User: The target is a TRAG family protein from Bacillus, possibly just one domain: MESATNLLAGIILYLNQRHGNLYYLDLEKVREFVQQAKEKDPYLLELSELLKKDHPAYQMFSVLALSAKETRQGTISTLLRILDEQQEQYEKLEKQREYLGFQY

The starting binder is a nanobody, numbered sequentially along its chain: EVQLVESGGGLVQPGGSLRLSCTTSTSILSLLLTGWYRQAPGKQRELVASILNNGTKFYADSMKGRFTISRDNARNTVFLEMNNLTTEDTAVYYCNAIELLRGLRLRGYWGQGTQVTVSS

Where is the site?

Advisor: It spans a helical face bearing A9, I12, L13 and N16, the Y24–D26 strand, and nearby loops and helices. Labels like these always mean target residues; binder residues go by position. All structures and binding effects here are predictions and may be mistaken.

User: The first trial changes F to L at position 58 and E to S at position 99. What happens?

Advisor: The CDR2 phenylalanine rests against N6, A9, L13 and M60; the glutamate grazes Y90. Predicted binding is much weaker. The variant cannot be placed reliably, leaving the cause open.

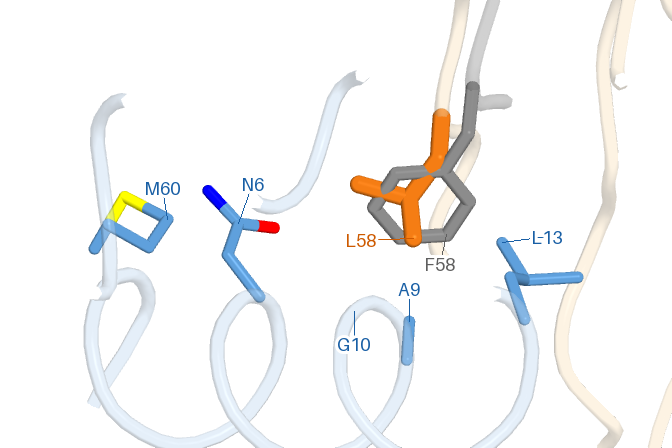
F to L at position 58 near A9, L13 and M60, with old side chains gray, new ones orange and target residues blue. In every panel, a dashed line is a polar contact in that particular model; the text follows the consensus of the predictions, so the two can differ.

User: What about L to G at position 32 and L to D at position 106?

Advisor: The first leucine brushes I12 and Q86. The second, in CDR3, contacts I12, L25 and L27 and pairs with L25's backbone. The replacements are predicted to impair binding greatly. Placement is uncertain, but aspartate plausibly suits this greasy patch poorly.

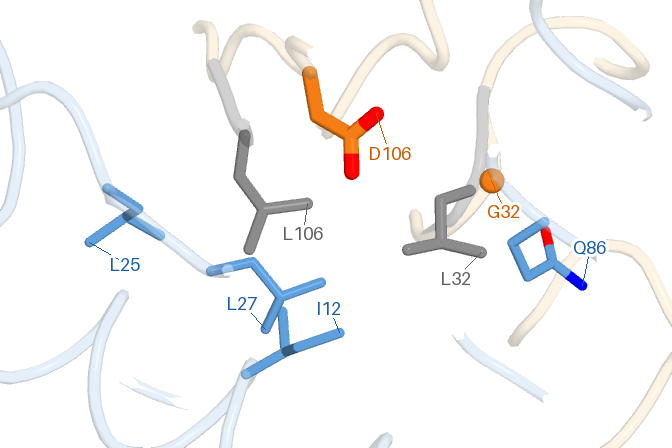
L to D at position 106 and L to G at position 32, overlaid on the baseline pose near I12, L25, L27 and Q86.

User: Try L to R at position 101, G to R at position 103 and R to G at position 105.

Advisor: The first two only skim the target, while position 105 leans on Y24. This is a poorer predicted binder, with no dependable geometry to explain why.

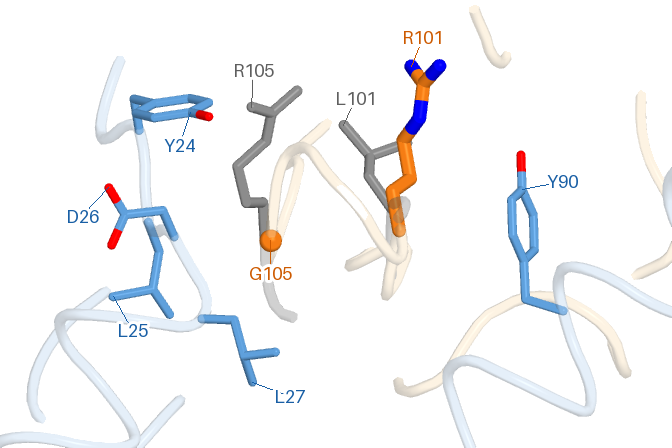
R to G at position 105 and L to R at position 101, near Y24, D26 and Y90.

User: And S to P at position 30, R to S at position 102 and L to Y at position 106?

Advisor: The serine grazes L93 and R97, the arginine forms a salt bridge with E91, and the leucine covers I12, L25 and L27. Predicted binding is weaker. The arrangement is unclear, though serine cannot keep that bridge.

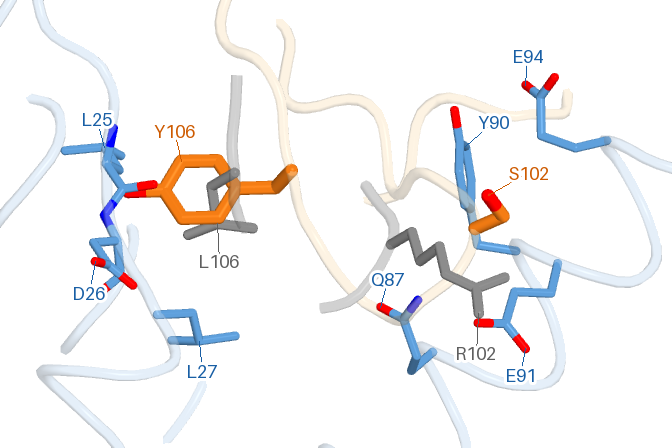
L to Y at position 106 and R to S at position 102, overlaid on the baseline pose near L25, L27 and E91.

User: S to D at position 30, N to R at position 96 and L to D at position 104?

Advisor: Position 30 is peripheral, the asparagine hydrogen-bonds to N16, and the leucine meets L27 and Q87, bonding to L27's backbone. The variant is predicted to bind far more weakly. Its placement is unreliable, but charge beside L27 may be costly.

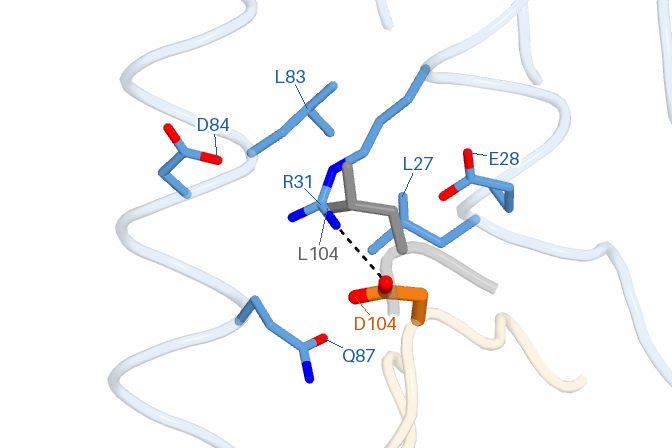
L to D at position 104, near L27, L83 and Q87.

User: F to Y at position 58, N to D at position 96 and R to I at position 105?

Advisor: The originals touch the L13–M60 patch, N16 and Y24, respectively. The set is predicted to impair binding, and no trustworthy structure shows why.

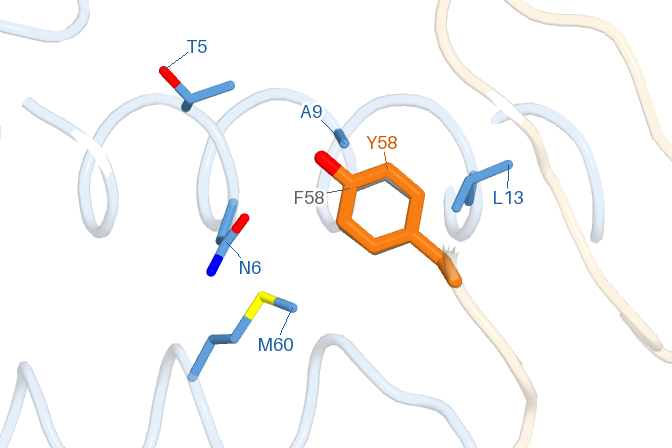
F to Y at position 58, overlaid on the baseline pose near A9, L13 and M60.

User: I to S at position 98 with E to T at position 99?

Advisor: The isoleucine sits against I12 and N16; the glutamate hardly reaches Y90. Predicted binding is weaker. The fit is unresolved, though serine may leave I12 less covered.

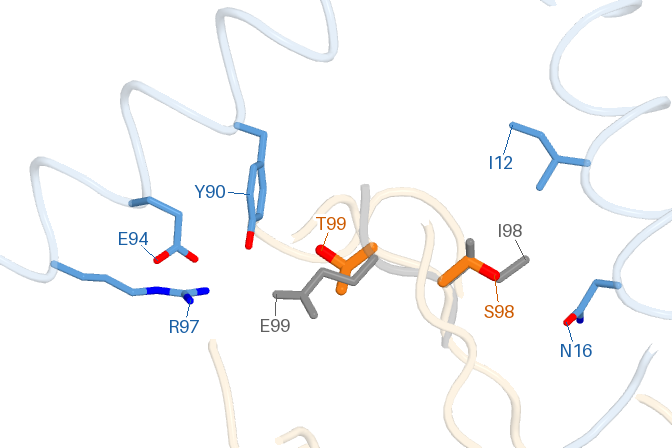
I to S at position 98 and E to T at position 99, overlaid on the baseline pose near I12, N16 and Y90.

User: L to F at position 32, R to P at position 102 and G to F at position 108?

Advisor: The leucine brushes I12 and Q86, the arginine pairs with E91, and the glycine has no lasting contact. This design is predicted to bind more tightly and becomes the baseline. The ring at position 32 meets T5, L8, A9 and I12, and proline trades the salt bridge for contact with Y90. The ring at position 108 spreads over N16 and L22 through L25, adding a backbone bond to Y23. Extra buried surface probably helps, though credit cannot be divided.

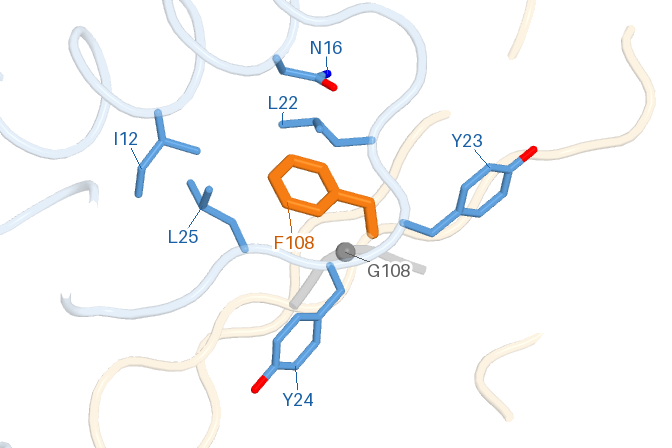
G to F at position 108, near N16, L22, Y23, Y24 and L25.

User: Y to M at position 59, N to L at position 96 and L to F at position 104?

Advisor: The first two lightly touch D54 and P56, and N16, respectively; the leucine contacts L27 and L83. The result is a poorer predicted binder. Phenylalanine adds I82 and Q86, but positions 59 and 96 disengage and positions 32 and 33 lose helix contacts, suggesting a shifted fit.

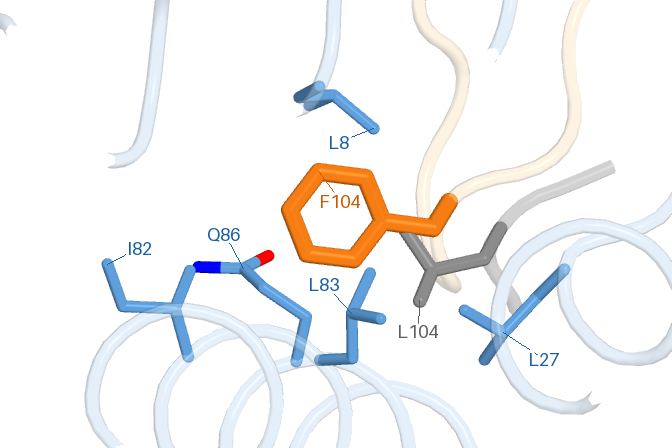
L to F at position 104, near L27, I82, L83 and Q86.

User: L to V at position 52 and L to W at position 106?

Advisor: The former touches A9, the latter I12 and L25. Predicted binding is stronger, making this the baseline. Valine only skims the helix, while tryptophan keeps the L25 backbone bond and also reaches L8, probably filling the hydrophobic space better. Arginine at position 105 gains a salt bridge with D26.

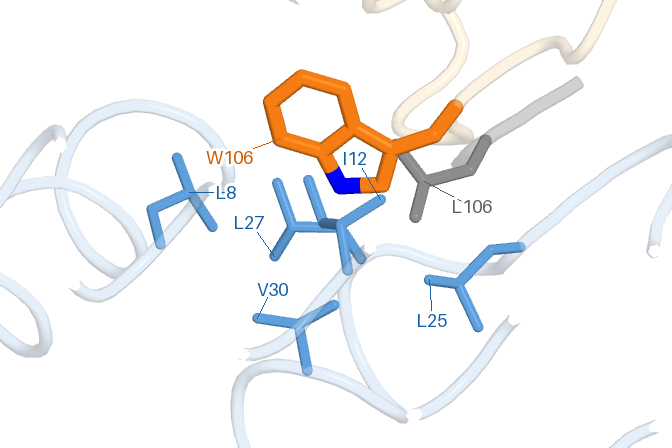
L to W at position 106, near L8, I12 and L25.

User: I to V at position 98 and L to T at position 100?

Advisor: The isoleucine contacts I12; the leucine grazes L27 and Q86. Predicted binding is about the same, and the baseline stays. Both smaller residues draw back and position 104 loses its L27 backbone bond, so the contacts do not explain the tolerance.

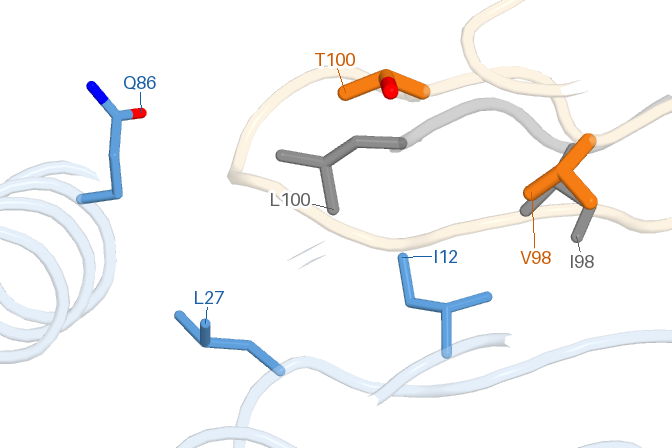
I to V at position 98 and L to T at position 100, near I12, L27 and Q86.

User: N to H at position 54 and F to I at position 108?

Advisor: The asparagine hydrogen-bonds to N6; the phenylalanine spans I12, N16 and L22 through L25. The pair is predicted to bind much more weakly. Histidine preserves the N6 bond, but isoleucine retains only Y23 and L25 and loses the backbone bond, the likelier cause.

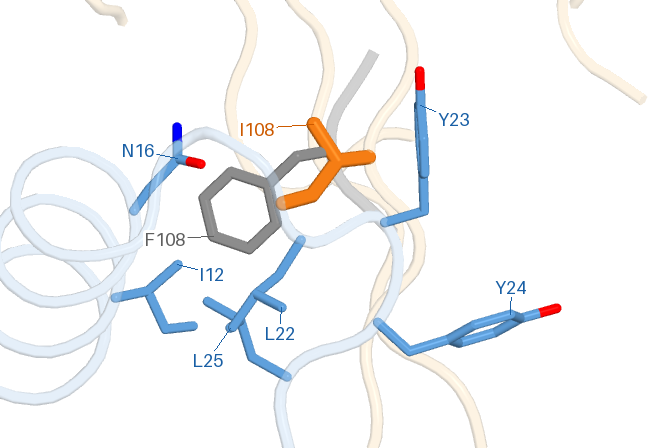
F to I at position 108, near N16, Y23 and L25.

User: R to I at position 105, W to F at position 106 and F to L at position 108?

Advisor: The arginine engages Y24 and D26, and the rings flank L25, each with a backbone bond. These replacements are predicted to impair binding. The salt bridge and both backbone bonds vanish, position 106 swaps L8 for V30, and leucine holds only Y23. The grip on the strand apparently loosens.

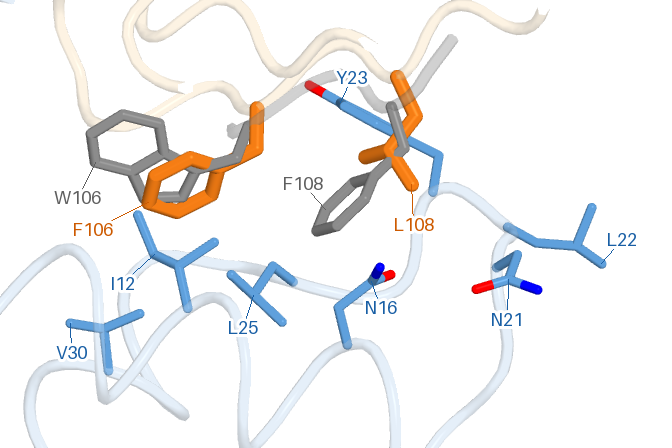
W to F at position 106 and F to L at position 108, near I12, Y23, L25 and V30.

User: N to D at position 54 and F to V at position 108?

Advisor: Again, the originals supply the N6 bond and the broad contact around Y23. This is a far poorer predicted binder. Aspartate loses the bond, and valine merely brushes N16, L22 and Y23, probably being too small for that surface.

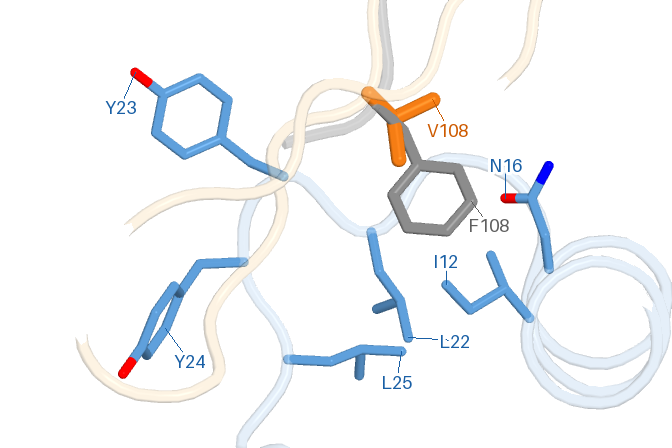
F to V at position 108, near N16, L22 and Y23.

User: F to I at position 32, Y to M at position 59 and L to Y at position 104?

Advisor: The phenylalanine covers T5, L8, A9 and I12, the tyrosine grazes P56, and the leucine meets L27, Q86, Q87 and Y90. Predicted binding is much weaker. Isoleucine gives up T5 and A9, methionine changes little, and the new tyrosine loses Q87, Y90 and the L27 backbone bond. Either loss could matter.

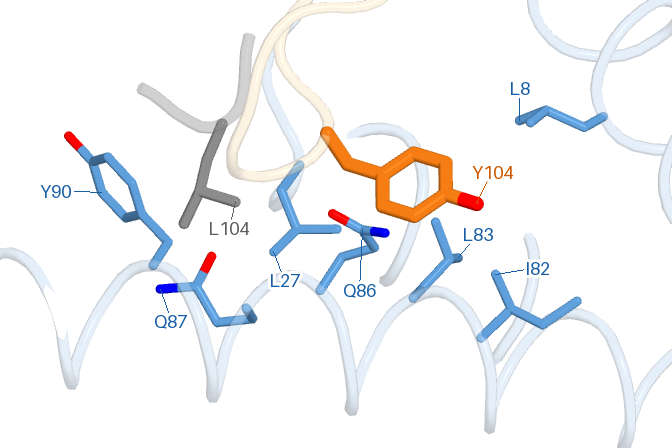
L to Y at position 104, near L27, L83 and Q86.

User: F to M at position 58, L to W at position 100 and L to R at position 101?

Advisor: The phenylalanine contacts A9, G10, L13 and M60; the first leucine skims L27 and Q86, the second Y24. The combination is predicted to improve binding and becomes the baseline. Methionine retains L13 and M60, and arginine makes no stable contact. Tryptophan settles against L27 and hydrogen-bonds to Q86, a plausible source of the gain.

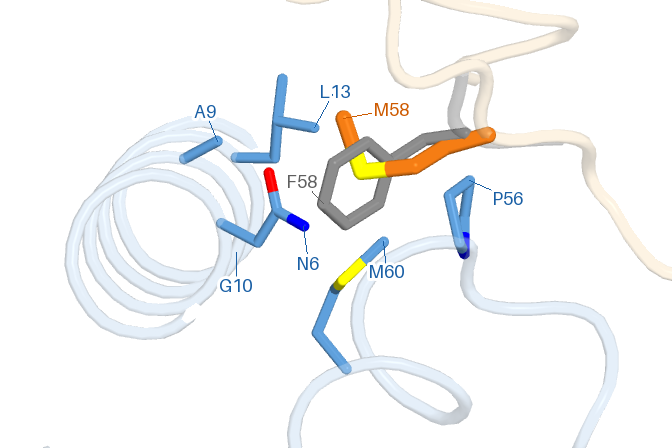
F to M at position 58, near A9, L13 and M60.

User: L to Q at position 33, N to R at position 54 and G to R at position 103?

Advisor: The leucine lies against A9, I12 and L13, the asparagine bonds to N6, and the glycine grazes Y90. The variant is predicted to bind more weakly. Position 103 now rests against Y90, but glutamine keeps only L13 and position 54 lets go, probably weakening the hold on the helix.

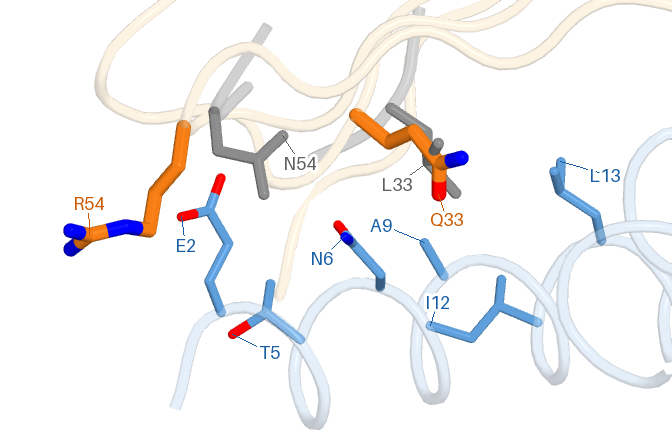
L to Q at position 33 and N to R at position 54, near N6, A9, I12 and L13.

User: Which design is best overall?

Advisor: The baseline from trial 16, which also carries the replacements from trials 8 and 10. It is predicted to bind far more tightly than the start: EVQLVESGGGLVQPGGSLRLSCTTSTSILSLFLTGWYRQAPGKQRELVASIVNNGTKMYADSMKGRFTISRDNARNTVFLEMNNLTTEDTAVYYCNAIEWRPGLRWRFYWGQGTQVTVSS

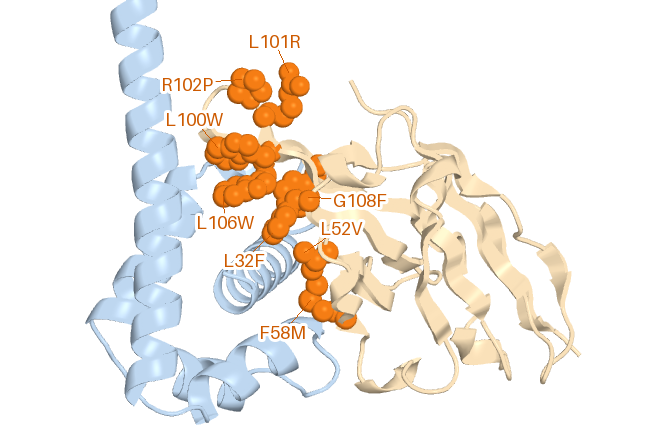
The final complex, with target pale blue, binder pale orange and side chains differing from the start as orange spheres.

User: What does this target want from a binder?

Advisor: The predictions favor broad hydrophobic coverage around I12 and L25: phenylalanine at positions 32 and 108, tryptophan at position 106, and leucine at position 33. They also favor backbone bonds from positions 104, 106 and 108 to L27, L25 and Y23. Around these, the best design uses tryptophan at position 100 for Q86, methionine at position 58 for L13 and M60, asparagine at position 54 for N6, and arginine at position 105 for D26.

They disfavor smaller aliphatic residues at position 108, aromatics or aspartate in place of leucine at position 104, and polar replacements facing the hydrophobic patches. Every trial combines replacements, so each individual preference remains an inference.